# Side-chain swaps in a minibinder against a DinB superfamily protein

The target was a DinB superfamily protein from Planctomycetota: MVSADALLFSYRWGAETLQKLTADIADDKFAEQPIPGINHPAWLVGHVSLYNDVIAALLRGQAFDNPWDAPCGKNSQPLADRAAYGSKTAILDQFQSGYEDAAAVMAEAHAAAWEAPLAHPTWGKQFATVAPAVVYLATTHLGLHVGQLSGWRRAAGMPRV

The starting binder had 63 residues: SESDEKIILLMILQFIEFILIEIRRIAKEQLEENGGDDEDAKELIEKAEKLIFEVQKIINKMF

Structure prediction before any mutation:
């Protein structure tokens, strides 16, 4: 069993890295695509924000809608129009707020919440219980998209952070 | 298992994405060094950009 402290460390590291990678990106560049059609900062941060909310719902035993068709969901495409997205501050604040809520739930959740069956029609095929889904979303999924944010910076000619 | 194969595929796809971004960056530097007159560099940039887009689409669909 992975300790809550170890999982929270990894989740915090991903969230802090996201903040560091976006700190020097100008607001008017937050939807810039230096490569046509690629994921850009507004979409990437919006996308991982959806899954902070899924983490919290899973551990609270709450029903949730699959975020696939949400703005910045996996069925969406990143739009080149900057005006389609909120301000950089609003996007990052939404991510941070969802992260803080999910992290608090992860810190307080009892074993029964982690061990609960995941009966979702599609997600239940991949994850039998809540714990591996939360671990995946907080580590692998967040890390993948933080990596794409780093790739975007490199494509835009920005320095390493 | 099929779970393990999906994770390995995601790691491979992300690695490919980063390599293509680096190839594009190098090709853009070569094009700049040649004053914008390098048809091989232009073609490499274009192909890399298309592949980066397609790899990201595949990754997006997996999550």
């Amino acid at each position: 069993m992975v300790s809550a402290d170890a999982l929270l460390f990894s989740y915090r590291w991903g969230a802090e890295t996201l903040q560091k990678l976006t700190a020097d990106i100008a607001d008017d560049k937050f939807a810039e695509q230096p490569i046509p059609g690629i994921n850009h900062p507004a979409w990437l941060v919006g996308h991982v924000s959806l899954y902070n909310d899924v983490i919290a719902a899973l551990l609270r035993g709450q029903a949730f809608d699959n975020p696939w068709d949400a703005p910045c969901g996996k069925n969406s495409q990143p739009l080149a129009d900057r005006a389609a997205y909120g301000s950089k501050t609003a996007i990052l604040d939404q991510f941070q707020s969802g992260y803080e809520d999910a992290a608090a739930v992860m810190a307080e959740a009892h074993a029964a919440a982690w061990e609960a069956p995941l009966a979702h029609p599609t997600w239940g095929k991949q994850f039998a219980t809540v714990a591996p889904a939360v671990v995946y979303l907080a580590t692998t999924h967040l890390g993948l998209h933080v990596g794409q944010l780093s790739g975007w910076r490199r494509a835009a000619g920005m320095p390493r952070v | 298992s099929e779970s393990d194969e999906k994770i390995i595929l995601l790691m491979i796809l992300q690695f490919i994405e980063f390599i293509l971004i680096e190839i594009r960056r190098i090709a853009k530097e070569q094009l700049e060094e040649n004053g914008g007159d390098d048809e091989d560099a232009k073609e490499l940039i274009e192909k890399a950009e298309k592949l980066i887009f397609e790899v990201q689409k595949i990754i997006n669909k997996m999550f």

The binder addressed the site with two helices. The first lay along a helical stretch of the target from L144 to A155, while the second met the target loop from I35 to N39. Structures and the effects of sequence changes were inferred computationally, not measured. Each mutant was made from, and compared with, the best design so far, called the reference.

## 1. I8→A

With I8→A, the binder was predicted to hold the target about as tightly as before. Neither side chain at this first-helix position made steady contact with the target, which probably explained the indifference. Elsewhere, binder L10 gained contact with target L144 as binder F63 lost it. The starting design remained the reference.

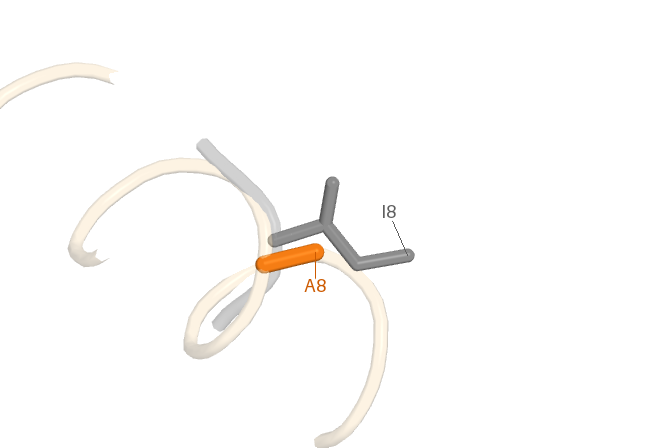
The I8→A swap, with the old side chain gray and the new one orange; target residues, blue in these close-ups, are too distant to appear. Here and below, any dashes link polar atoms that lie close in one sampled model; only those that persist from model to model count as bonds in the text.

## 2. R25→V

For R25→V, the prediction was improved binding. The arginine, in the first helix, had placed its positive charge near that of target R154. Valine packed against R154 instead, plausibly replacing repulsion with a nonpolar contact. This mutant became the reference.

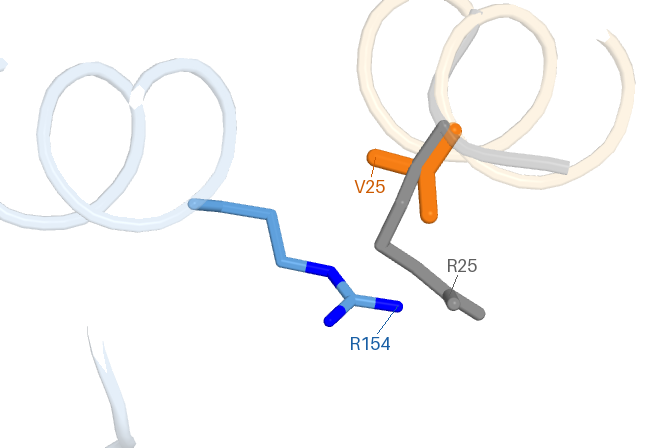
The R25→V swap beside target R154.

## 3. K57→R

By the model's reckoning, the K57→R mutant bound as well as the reference. In the second helix, lysine had only grazed target Q77, whereas arginine rested against it. The charge was conserved, and the closer contact brought no evident benefit. Lysine was retained.

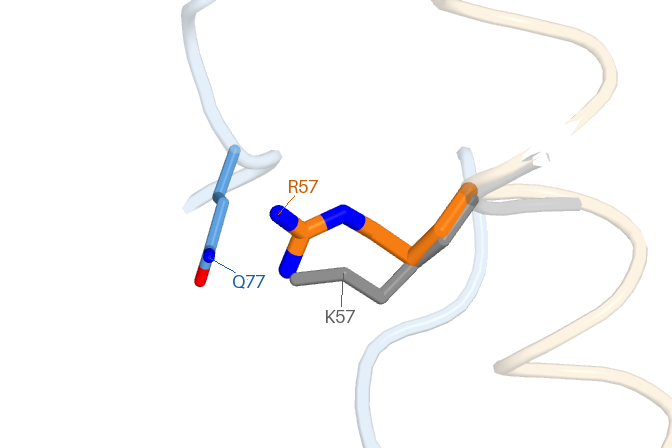
The K57→R swap beside target Q77.

## 4. E49→D

The predicted outcome of E49→D was no appreciable change in affinity. Glutamate in the second helix had lain against target I35, and the shorter aspartate met both I35 and P36. Binder R24 lost a hydrogen bond to the backbone of target A155, and binder F63 lost some packing. Either acid seemed acceptable, and the reference stood.

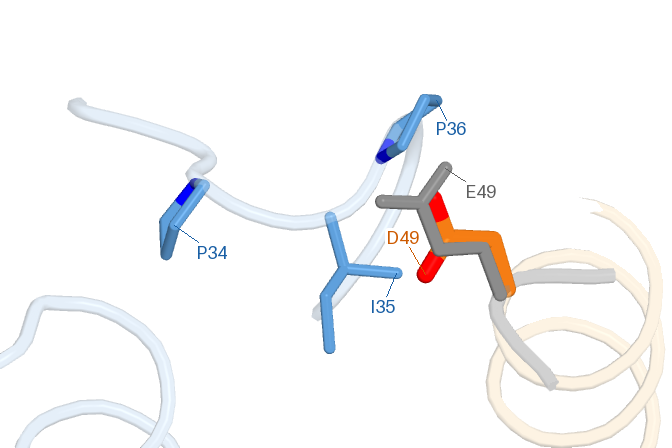
The E49→D swap with target P34, I35 and P36.

## 5. E49→V

After E49→V, computed affinity was reduced. Like aspartate, valine met target I35 and P36 and cost binder R24 its bond to target A155, while binder Q56 even gained hydrogen bonds. The contacts therefore did not explain the decline. The position may have preferred an acidic side chain despite its nonpolar neighbours. The swap was dropped.

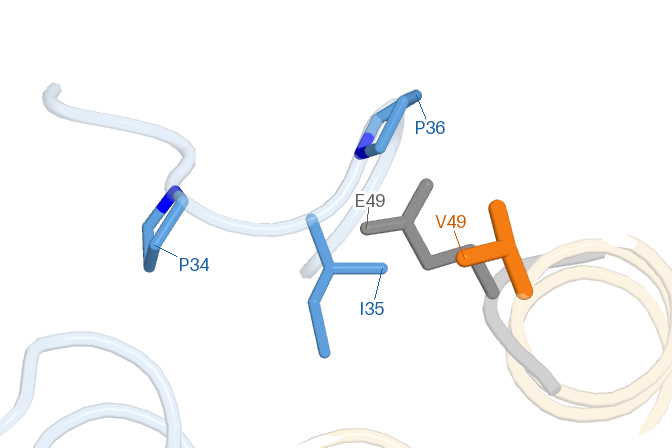
The E49→V swap with target P34, I35 and P36.

## 6. N60→E

The N60→E swap appeared neutral in the prediction. Asparagine, late in the second helix, had hydrogen-bonded to target N39. The longer glutamate bonded to target H47 instead and lay against W43 and K74, while binder F63 lost its packing on target Y136, H141 and L144. Gains and losses may have cancelled, and the reference was unchanged.

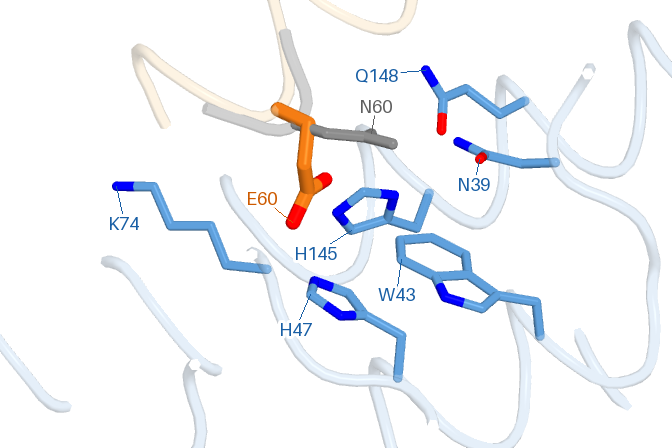
The N60→E swap with target N39, W43, H47, K74, H145 and Q148.

## 7. I52→V

With I52→V, the target was expected to be held about equally tightly. Valine, one carbon smaller, preserved this second-helix contact with target I35, suggesting that either branched hydrophobic residue sufficed. Isoleucine stayed in the reference.

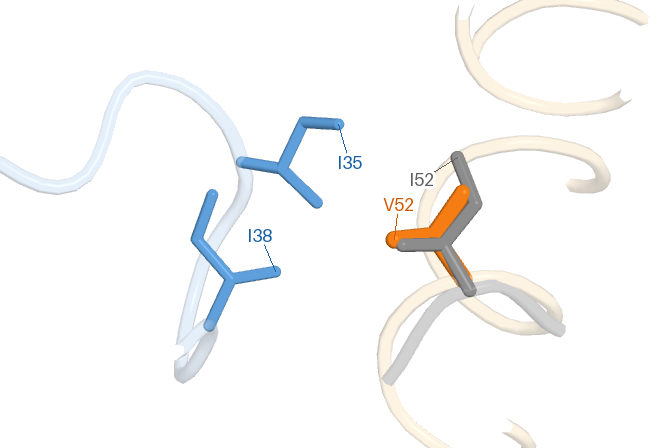
The I52→V swap with target I35 and I38.

## 8. E49→P and I59→V

For E49→P with I59→V, the prediction was weakened binding. Proline only brushed target I35 and P36, whereas V59 kept the contact that isoleucine had made with target L144. Proline removed the acid and, lacking a backbone amide hydrogen, may have disturbed the second helix. The two effects could not be separated, and neither swap was kept.

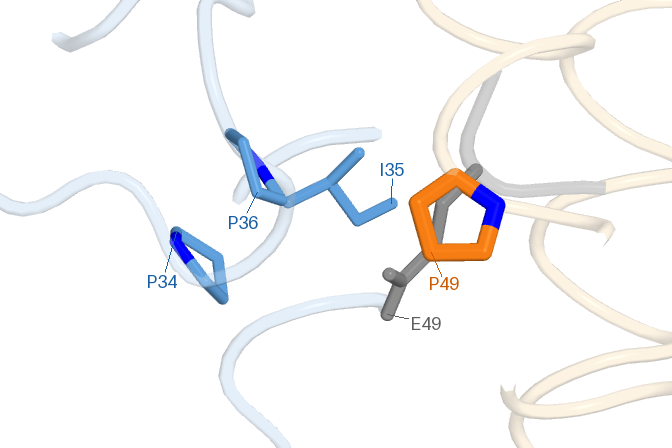
The E49→P swap with target P34, I35 and P36.

## 9. K6→R and L10→M

The model rated the mutant carrying K6→R and L10→M level with the reference. Early in the first helix, arginine skimmed target Q126 just as lysine had. Methionine retained leucine's contact with target L144 and also reached T140. Both swaps conserved the side chain's character, and neither was carried forward.

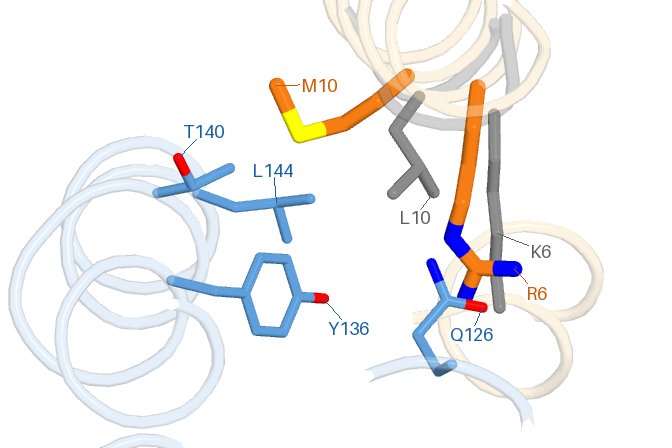
The L10→M and K6→R swaps with target Q126, Y136, T140 and L144.

## 10. R24→F

The predicted outcome of R24→F was essentially unchanged affinity. From the first helix, arginine had hydrogen-bonded to the backbone of target P34 and A155 and leaned on I35. Phenylalanine gave up those bonds but packed against I35 and A155, so nonpolar contact apparently compensated. Arginine remained for the next mutant.

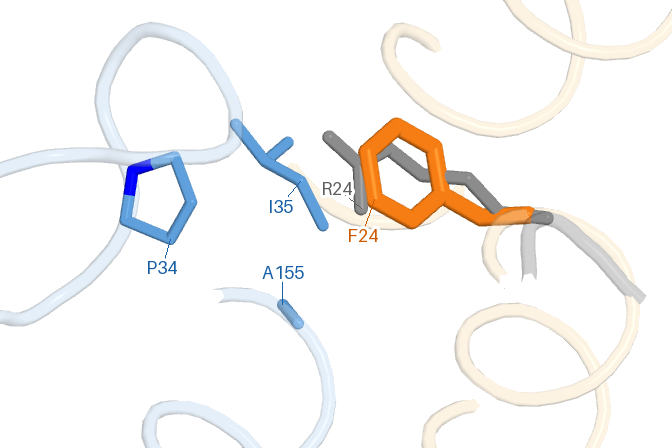
The R24→F swap with target P34, I35 and A155.

## 11. E17→P and R24→A

After E17→P and R24→A, computed affinity was sharply reduced. Alanine kept none of arginine's contacts, and proline lost glutamate's marginal contact with target Q148. Binder Q14 also lost its hydrogen bond to the backbone of target L144. A proline in the middle of the first helix and the loss of bulk at position 24 were both plausible causes. The pair was discarded.

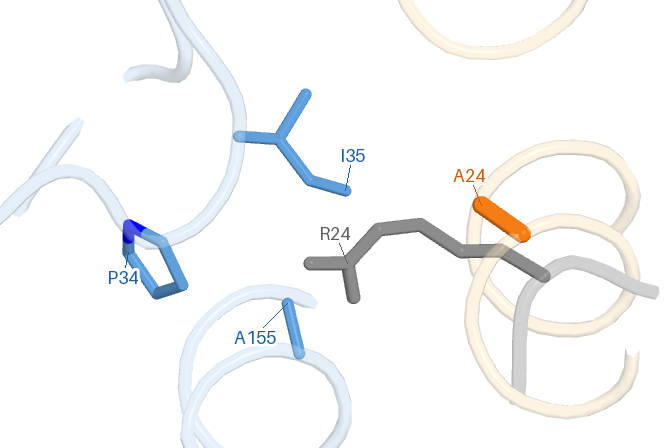
The R24→A swap with target P34, I35 and A155.

## 12. I21→W

In the prediction, I21→W appeared to compromise binding severely. Isoleucine had fitted against target G151, R154 and A155; tryptophan kept G151 and A155 but exchanged R154 for I35. Along the same helix, binder Q14 and R24 lost hydrogen bonds to the backbone of target L144 and P34, respectively, and binder F18 left target G147. A glycine lets a partner helix approach closely, and the large ring probably obstructed that fit. Isoleucine was retained.

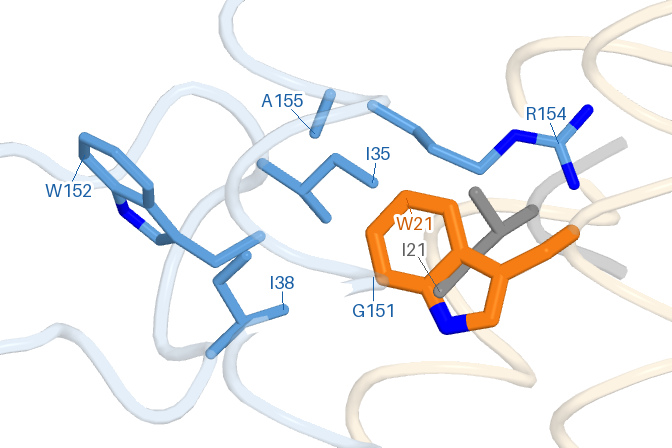
The I21→W swap with target I35, I38, G151, W152, R154 and A155.

## 13. E17→L and I59→T

With E17→L and I59→T, the binder was predicted to hold the target more weakly. Leucine made no steady contact, and the smaller, polar threonine left target L144 and only grazed Q148. Binder Q14 traded its bond to the backbone of target L144 for one to Q148. Poorer coverage of L144 was a reasonable explanation, although neither swap was tested alone. The reference stood.

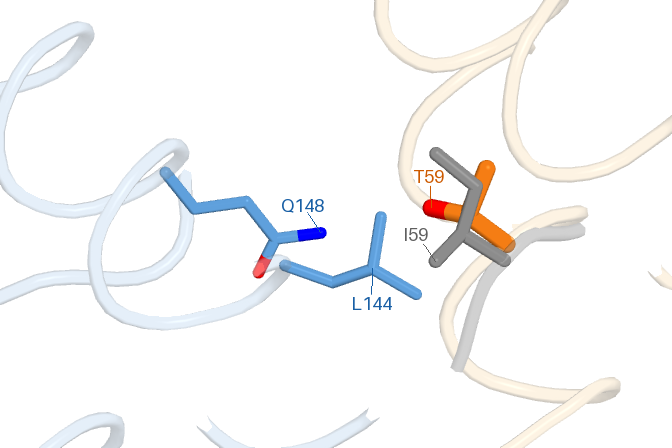
The I59→T swap with target L144 and Q148.

## 14. Q56→N

For Q56→N, the model indicated weakened binding. Glutamine in the second helix had packed against target I38 and N39 and bonded to the N39 backbone. Asparagine, one methylene shorter, bonded to target N39 and the G37 backbone but lost that packing, and binder I59 came off target L144. The amide alone seemed insufficient without glutamine's reach, and the swap was rejected.

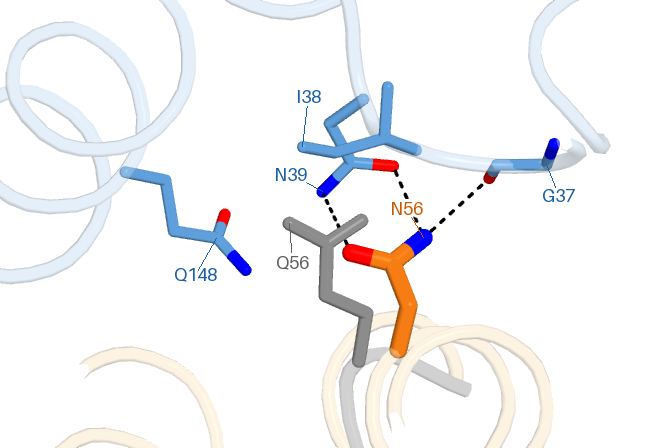
The Q56→N swap with target G37, I38, N39 and Q148.

## 15. N60→D and F63→A

By the model's reckoning, N60→D with F63→A gave a stronger binder. Aspartate kept the hydrogen bond to target N39 and added one to Q148, while binder Q56 gained a further bond to N39. At the binder's terminus, alanine gave up the ring's packing on target Y136, H141 and L144, and its backbone bonded to Y136 instead of K74. The richer polar network may have outweighed packing that had often slipped in earlier mutants, but neither swap could be credited alone. Both entered the reference.

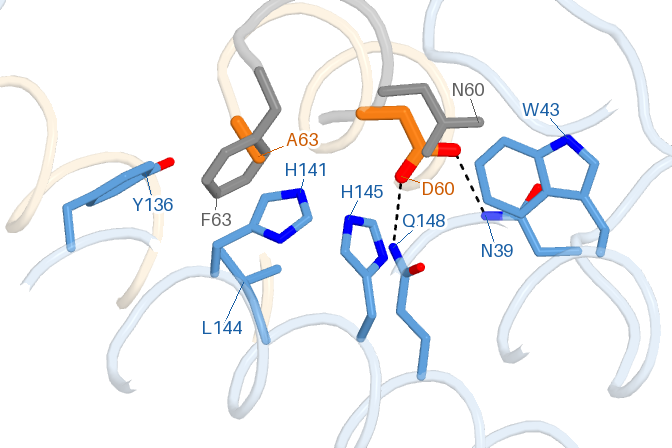
The F63→A and N60→D swaps with target N39, W43, Y136, H141, L144, H145 and Q148.

## 16. R24→W and I26→K

The predicted outcome of R24→W with I26→K was a gain of affinity. Tryptophan replaced arginine's hydrogen bonds with packing on target P34, I35 and A155, reaching P34 where phenylalanine had not. Position 26 had made no steady contact, and lysine there brought a like charge near target R154. The broad ring was thus the likelier contributor, though it was not tested alone. This mutant became the reference.

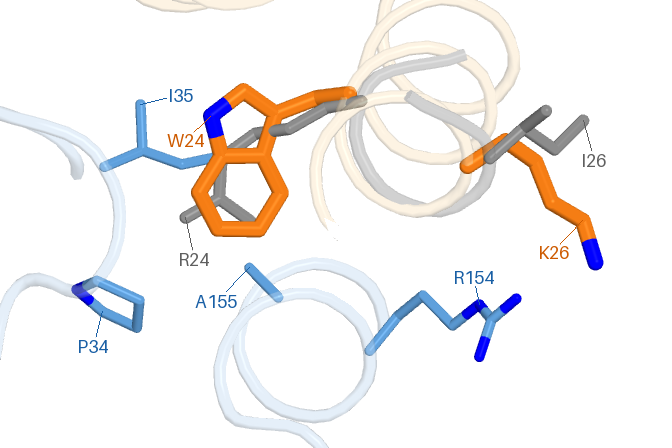
The R24→W and I26→K swaps with target P34, I35, R154 and A155.

## 17. L10→T and V25→I

After L10→T and V25→I, computed affinity was lower. Threonine still met target L144 and isoleucine still met target R154, so the contacts offered little explanation. Threonine is more polar than leucine and less suited to a helix, but the extra bulk at position 25 could also have mattered. Neither swap was kept.

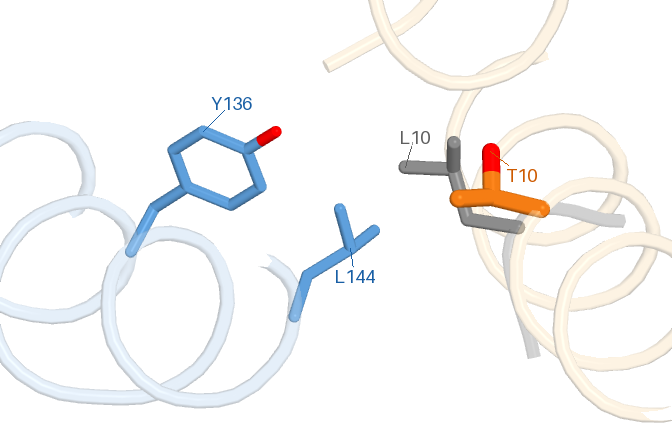
The L10→T swap with target Y136 and L144.

## What the target wants from a binder

The best design, mutant 16, carried R24→W, R25→V, I26→K, N60→D and F63→A. It was predicted to bind far better than the starting design, with a confidently modelled interface.

Its sequence was: SESDEKIILLMILQFIEFILIEIWVKAKEQLEENGGDDEDAKELIEKAEKLIFEVQKIIDKMA

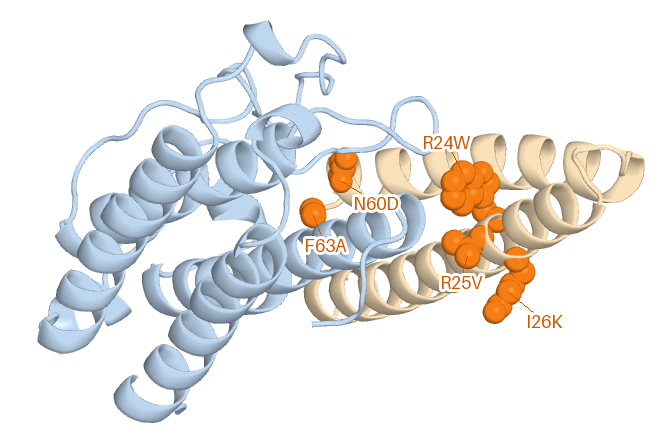
The final complex, with the target pale blue, the binder pale orange and the side chains that differ from the start as orange spheres.

On the binder's first helix, the predictions favored a compact hydrophobic residue at position 21, over target G151, and a large one at 24, where tryptophan met target P34, I35 and A155. Valine was preferred to arginine at 25, beside target R154. Three unvaried residues completed this face: Q14 bonded to the backbone of target L144, F18 covered target G147, and E22 formed a salt bridge with target R154.

On the second helix, the predictions favored an acid at 49, a branched hydrophobic residue at 52 against target I35, and glutamine's full length at 56. Aspartate at 60, bonding to target N39 and Q148, was favored in combination with alanine at 63. Hydrophobic residues at binder positions 10 and 59, beside target L144, appeared worth keeping, although that evidence came from paired swaps.

The predictions argued most clearly against tryptophan at 21, arginine at 25, valine at 49 and asparagine at 56. Helical prolines and alanine at 24 were also suspect, but were tested only alongside other swaps.